User: How does a binder grip a mostly helical surface where oily side chains lie among charged ones? It must cover the former without leaving the latter buried and unpaired. The target here is a bacterial ArsR family transcriptional regulator, and the binder is a nanobody, numbered sequentially along its chain.

Target: MDADSLSRAFAALADPTRRDLLSRLTLGDATVGELAAPYDMSLQAVSKHLTVLESAGLVTRRRDAQRRPVHLDAEVLGELTDWIDRHRAAAEARYSRLDEVLQQLEDPVPSSTPRSTDSPEGPP

Starting nanobody: EVQLVESGGGVVQPGGSLRLSCVASRITSRLSLMAWYRQTPGNQRDWLATIIGFLPAYYADSVKGRFTVSRDNAKNTVYLQMNSLRPEDTALYYCRDILRDYWGQGTLVTVSS

Modelled complex:
């Protein structure tokens, strides 16, 4: 994924409505009408969101089909998640190494030892 | 080739809990686009939940609040925690790799008194 495509994908997913639309499309293709029903939004407003997702390559639309379904492009989404996962994994590895170093710098828990009963006797 | 193996199914009383596992073999890749489905005899597979990487998990209304998905990338495993189980949750449960459209063989959950 090139840098421009990555930037467009992140920009498209900055909006919570667009994130919810994408999640719904993981269930399968849907028309604009089907996607709009739960939002109390106009079809035009939902279509604008879908256009942003389409421009980012995250969905495609069959403009010549009778139903005009919207289809999730799982490959583009997968590339975005790969990028995020790689950066998260690198960060977690750094934090894990830091935790190991910090644990190595802490003293071990002292073992229990019986107390000696020998005490010096003081003069009255 | 990806193989998905579900496990953790069994017989449980209503109100009980089960945790299903889906192990992805041969792929060190992302468990970020995985879903759970279930199927009762004579019916199509019903979608239950989806993990979408960096997004909140998405749930069907019928299981929201009772089921929770999670993943452990170190073990190549996705989980479905099922609480407050009901007899209608009796089904064969499948995991799916959304990106590659691979399915497991399923694990049977039976909820009965």
């Amino acid at each position: 994924m090139d840098a421009d495509s990555l930037s467009r994908a992140f920009a498209a997913l900055a909006d919570p409505t667009r994130r919810d639309l994408l999640s719904r499309l993981t269930l399968g293709d849907a028309t604009v009408g089907e996607l709009a029903a739960p939002y109390d939004m106009s079809l035009q407003a939902v279509s604008k969101h879908l256009t942003v997702l389409e421009s980012a390559g995250l969905v495609t639309r069959r403009r010549d089909a009778q139903r005009r379904p919207v289809h999730l492009d799982a490959e583009v989404l997968g590339e975005l998640t790969d990028w995020i996962d790689r950066h998260r994994a690198a960060a977690e590895a750094r934090y894990s190494r830091l935790d190991e170093v910090l644990q190595q710098l802490e003293d071990p828990v002292p073992s229990s030892t019986p107390r000696s009963t020998d005490s010096p006797e003081g003069p009255p | 080739e990806v193989q998905l193996v579900e496990s953790g199914g069994g017989v449980v009383q209503p109100g009980g809990s089960l945790r299903l596992s889906c192990v992805a073999s041969r792929i060190t890749s992302r468990l970020s686009l995985m879903a759970w489905y279930r199927q009762t005899p004579g019916n199509q597979r019903d979608w239950l939940a989806t993990i979408i990487g960096f997004l909140p998990a998405y749930y069907a209304d019928s299981v929201k609040g009772r089921f929770t998905v999670s993943r452990d990338n170190a073990k190549n495993t996705v989980y479905l925690q099922m609480n407050s189980l009901r007899p209608e949750d009796t089904a064969l449960y499948y995991c799916r790799d959304i990106l590659r459209d691979y399915w497991g063989q399923g694990t049977l959950v039976t909820v009965s008194s």

Model: Every structure and binding effect discussed here is computed, and none is measured. Each design is compared with the reference, the best design so far, which is initially the starting nanobody.

User: The binder's F54, in CDR2, rests against target L13, L80, T81 and I84. After F54T, does it bind more or less avidly?

Model: Less avidly, the prediction suggests, and no reliable pose emerges. Threonine probably covers too little of this largely nonpolar patch to replace the ring.

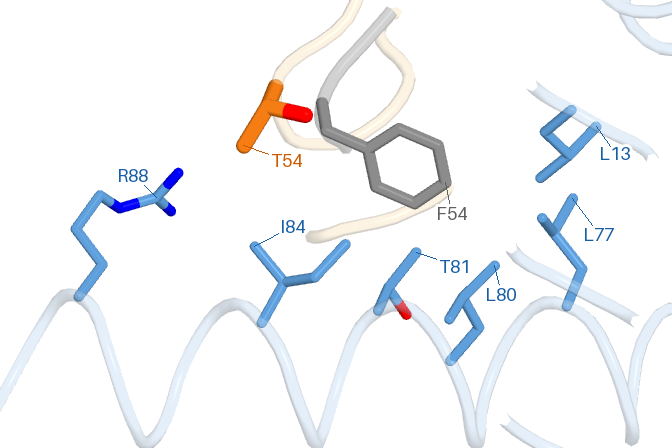
F54T near target L13, L80, T81 and I84, with the old side chain gray, the new one orange and target residues blue. Throughout, dashed lines are the polar contacts of just the one model drawn; some don't hold up in repeat predictions, and the text doesn't count them.

User: Next door, binder L55 leans on target R19. How does L55Y look for binding?

Model: Poor: predicted binding deteriorates, and the placement becomes uncertain. Aromatic rings can stack on arginine, but a rigid tyrosine may not fit here.

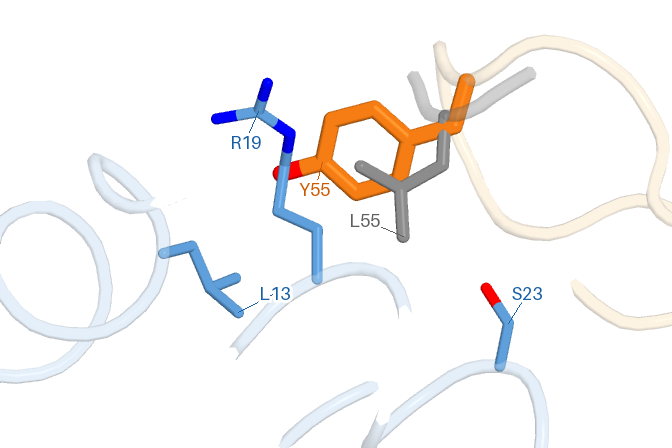
L55Y with target L13, R19 and S23.

User: In CDR1, binder R30 touches target G78 and hydrogen-bonds to its backbone. True or false: R30Y would boost affinity.

Model: False; predicted affinity goes down, with no convincing pose. Tyrosine may be unable to reproduce that bond, and it removes a positive charge near the target's acidic D82 and D85.

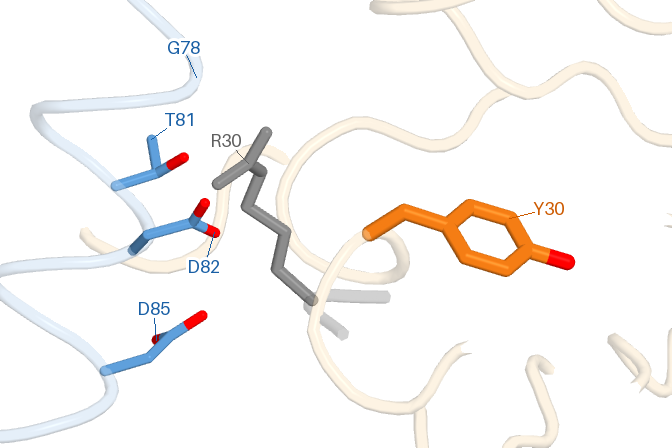
R30Y with target G78, T81, D82 and D85.

User: In CDR3, binder L99 contacts target A74 and E75. Does binding survive L99K intact?

Model: Yes, and it is predicted to improve. K99 lies along target E75 and G78 and forms a salt bridge with D82, while binder S32 gains a hydrogen bond to the D82 backbone. Lysine likely suits this acidic stretch because it offers both a hydrocarbon stem and a positive tip. This design becomes the reference.

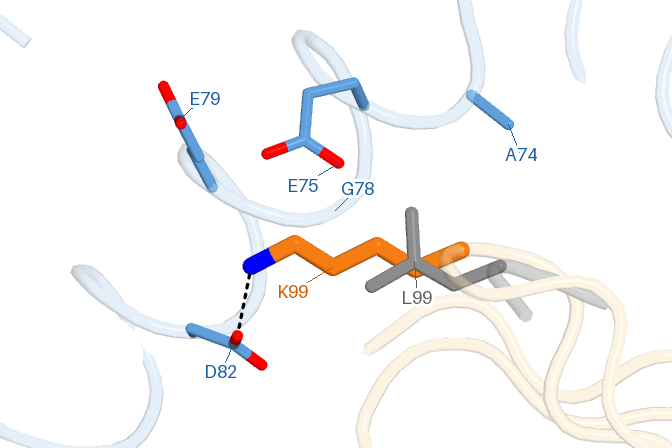
L99K with target A74, E75, G78, E79 and D82.

User: In that reference, binder F54 touches target I84, and L55 touches R19. Is the variant with F54S and L55R predicted to be the better binder?

Model: No, it is predicted to be far worse and lacks a dependable pose. Serine offers I84 little nonpolar surface, and the new arginine may repel target R19, but either mutation could be responsible.

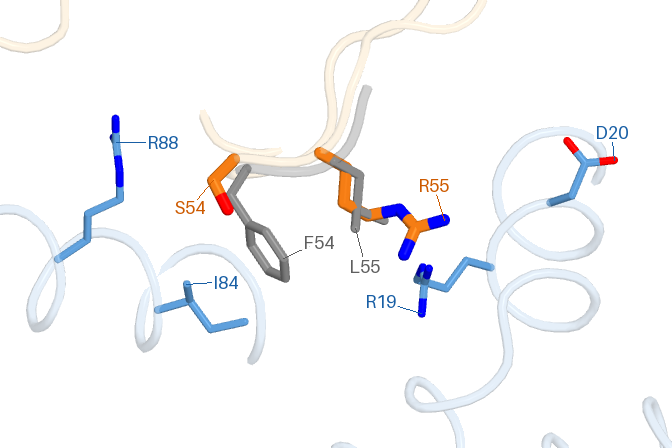
F54S and L55R with target R19, D20, I84 and R88.

User: Binder G53 only grazes target T81 and D85, while Y58 sits against S23. After G53T and Y58G, is binding more or less avid?

Model: Much less avid, by prediction, with no trustworthy arrangement. Threonine could strain a turn that relies on glycine's freedom, and glycine at 58 leaves no side chain to meet S23. The two effects cannot be separated.

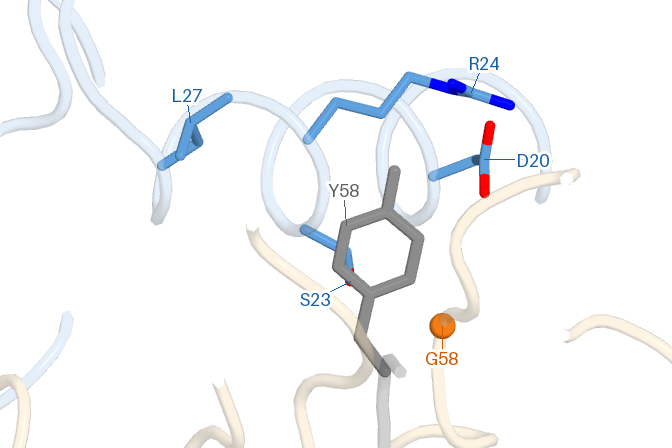
Y58G with target D20, S23, R24 and L27.

User: Back at binder L55, still against target R19, how does L55M look?

Model: Promising: modelled binding improves. M55 keeps the R19 contact, and the binder's R71 no longer sits close to the like-charged target R88. A flexible, uncharged chain may follow the arginine's stem more comfortably, though the contacts do not show why R71 and R88 separate. The reference now carries L99K and L55M.

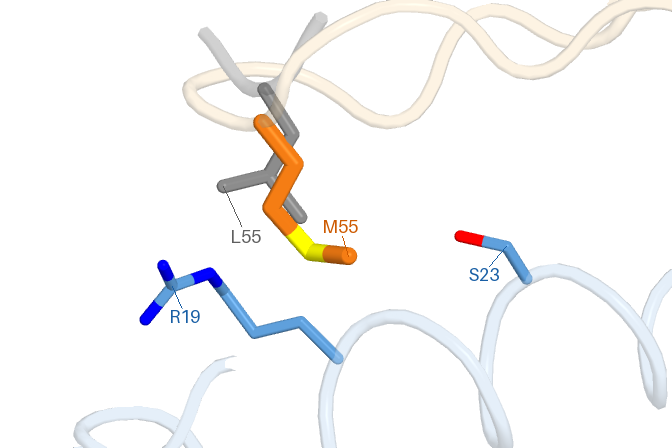
L55M with target R19 and S23.

User: Binder I52 nestles against target S23, T26 and L77, and F54 against I84. True or false: I52N with F54Y would raise affinity.

Model: False; computed affinity falls sharply, and the pose is unresolved. Both mutations bring polar groups toward nonpolar target side chains, where shedding water may cost more than it returns. Neither is tested alone.

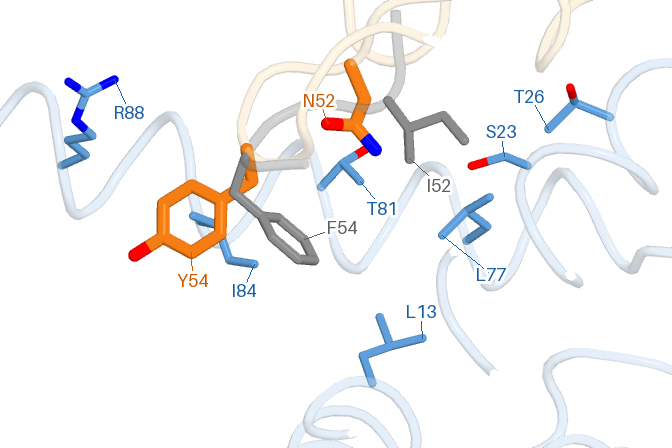
I52N and F54Y with target L13, S23, T26, L77 and I84.

User: Binder S29, in CDR1, has no lasting contact with the target. Does binding survive S29I?

Model: No, it is predicted to weaken greatly, with no settled pose. The contacts do not explain this; perhaps a bulky, branched residue changes the loop's shape.

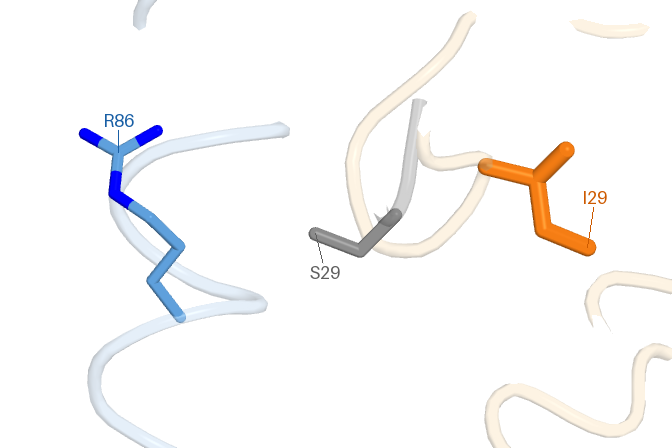
S29I with target R86.

User: Binder L33, also in CDR1, meets target L77. Is the L33F variant predicted to bind better?

Model: No, far worse, and it cannot be placed with confidence. Phenylalanine is still hydrophobic, so the likely trouble is a broad, flat ring in a space that fits leucine.

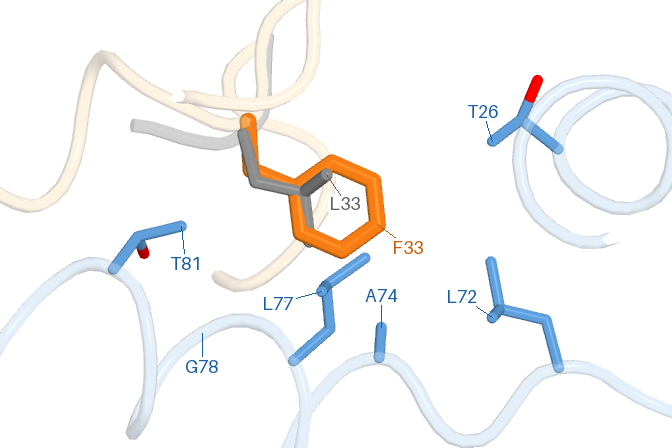
L33F with target T26, A74, L77, G78 and T81.

User: In CDR3, binder R96 brushes target T26, and I98 brushes T26 and A74. After R96L and I98Q, is binding more or less avid?

Model: Far less avid in the model, which finds no credible pose. Such light contacts explain little. One or both residues may help hold CDR3 in shape.

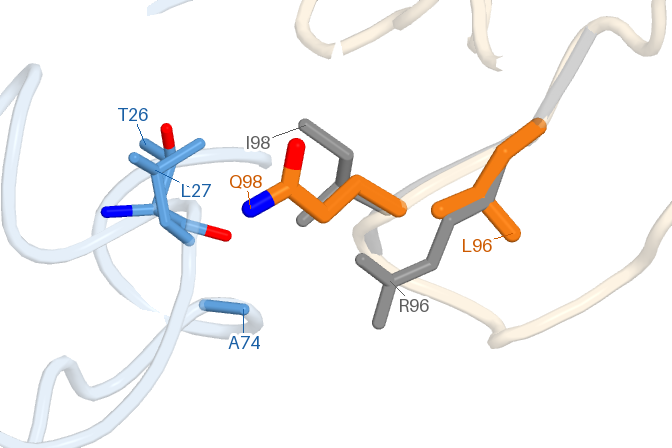
R96L and I98Q with target T26, L27 and A74.

User: How does L33R look, replacing the binder leucine that touches target L77?

Model: Very poor: expected binding drops steeply, and no clear pose remains. Arginine would probably bury a charge among target leucines with nothing to pair it.

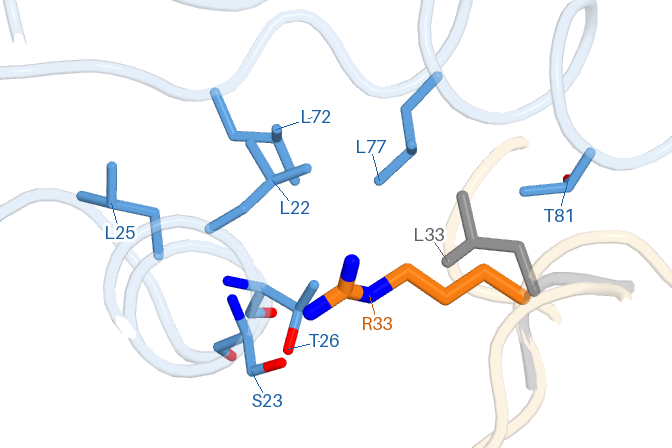
L33R with target L22, L25, T26, L72 and L77.

User: True or false: F54G, removing the binder ring that rests on target I84, would boost affinity.

Model: False; predicted affinity goes far down, without a reliable pose. Glycine gives up the side-chain contact and loosens the backbone, and either could unsettle CDR2.

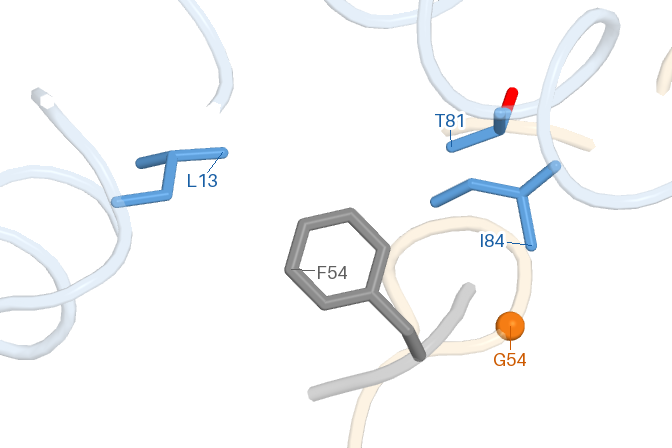
F54G with target L13, T81 and I84.

User: Does binding survive S29I together with L33M? Binder S29 has no steady partner, and L33 touches target L77.

Model: No, it weakens greatly in the prediction, and the placement is uncertain. S29I alone already fares that badly, so this says little about methionine at 33.

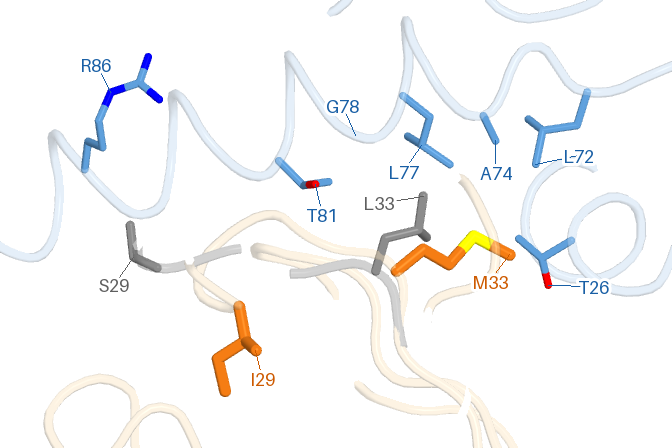
S29I and L33M with target T26, L77, G78, T81 and R86.

User: In the reference, binder F54 touches target I84, and Y58 lies on S23 and R24. Is the variant with F54P and Y58T predicted to be the better binder?

Model: Yes, predicted far better. P54 contacts target I84 and R88, while T58 touches R19 and hydrogen-bonds to S23.

The wider interface shifts too. Binder S32 gains contact with target D85, and framework Y37 hydrogen-bonds to target T26 and leans on L27. Three contacts disappear: binder W47 with target L27, T50 with T26, and I52 with S23.

Proline may fix the loop's shape while keeping a nonpolar contact, which threonine, serine and glycine would do less well. At 58, threonine offers a compact hydrogen-bonding group that glycine lacks. Neither mutation can take the credit alone, and both join the reference.

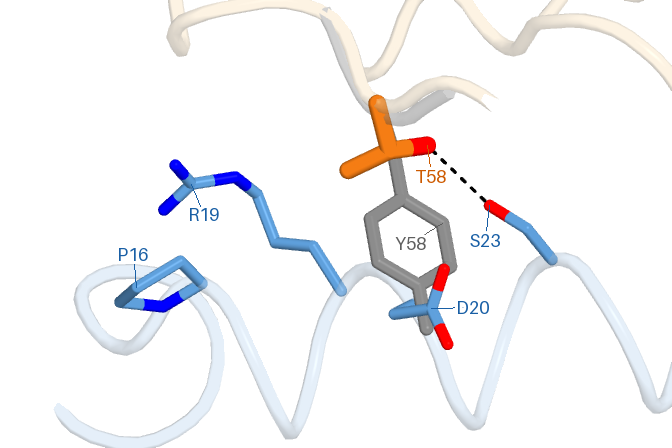
Y58T with target P16, R19, D20 and S23, the old binder laid onto the new pose.

User: Binder L33 now touches target L77 and G78. After L33I, is binding more or less avid?

Model: Much less avid, according to the prediction. I33 keeps L77 but loses G78. Binder S32 loses its hydrogen bond to the target D82 backbone and its contact with D85, and binder R30 leaves target R86. R30 gains a salt bridge with target D85, and binder I52 now touches L77, but these evidently do not compensate. Branching closer to the backbone probably nudges CDR1 out of position.

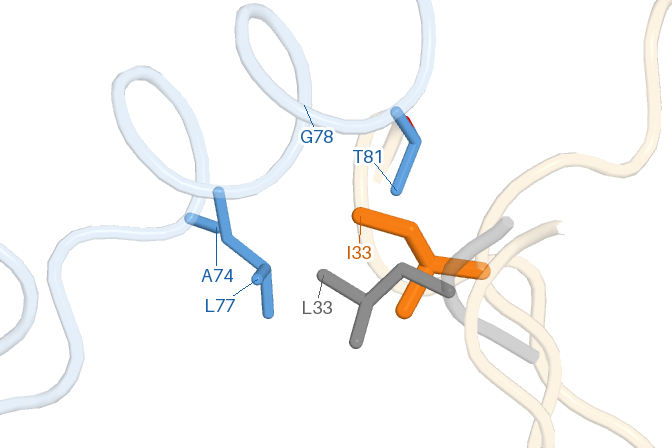
L33I with target A74, L77, G78 and T81.

User: Binder I98 rests on target T26, while K99 runs along E75, G78 and E79 and pairs with D82. How do I98N and K99I look together?

Model: Very poor: modelled binding deteriorates sharply, with no dependable pose. Isoleucine cannot form the salt bridge, which fits lysine's earlier advantage over leucine, but asparagine at 98 may contribute as well.

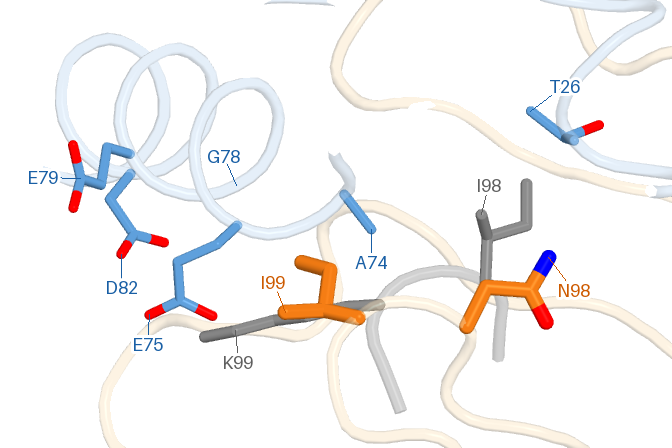
I98N and K99I with target T26, E75, G78, E79 and D82.

User: Which design is best overall, and what does this target want from a binder?

Model: The best carries F54P, L55M, Y58T and L99K. It is predicted to bind far better than the start, and its modelled interface is confident.

Final nanobody: EVQLVESGGGVVQPGGSLRLSCVASRITSRLSLMAWYRQTPGNQRDWLATIIGPMPATYADSVKGRFTVSRDNAKNTVYLQMNSLRPEDTALYYCRDIKRDYWGQGTLVTVSS

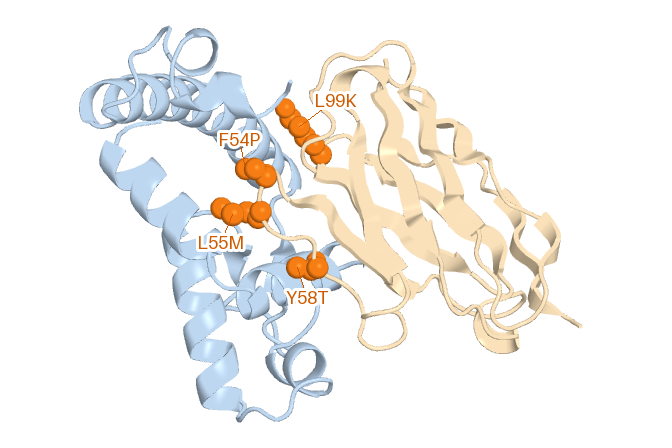
The whole final complex, with the target pale blue, the binder pale orange and side chains that differ from the start as orange spheres.

At the target's acidic stretch, the predictions favor a long, positive side chain at binder position 99 to reach D82. Small, polar S32 hydrogen-bonds to target T81 and D82, and framework R71 pairs with D85. Beside these, position 33 favors leucine against target L77 and G78; even its isomer fares much worse.

In CDR2, they favor nonpolar I52 against target L13 and R19, flexible, uncharged methionine at 55 along R19, and proline at 54 against I84 and R88, combined with threonine at 58 bonding to S23. Binder Y37, R96, I98 and W103 cover target T26 and L27, though none is tested individually.

The predictions argue against threonine or glycine at 54, tyrosine at 30 or 55, a ring or a charge at 33, and isoleucine at 29, even though S29 has no steady target contact. With less certainty, since these come only in pairs, they also discourage polar replacements at 52 and 98, arginine facing target R19, and giving up G53 or R96.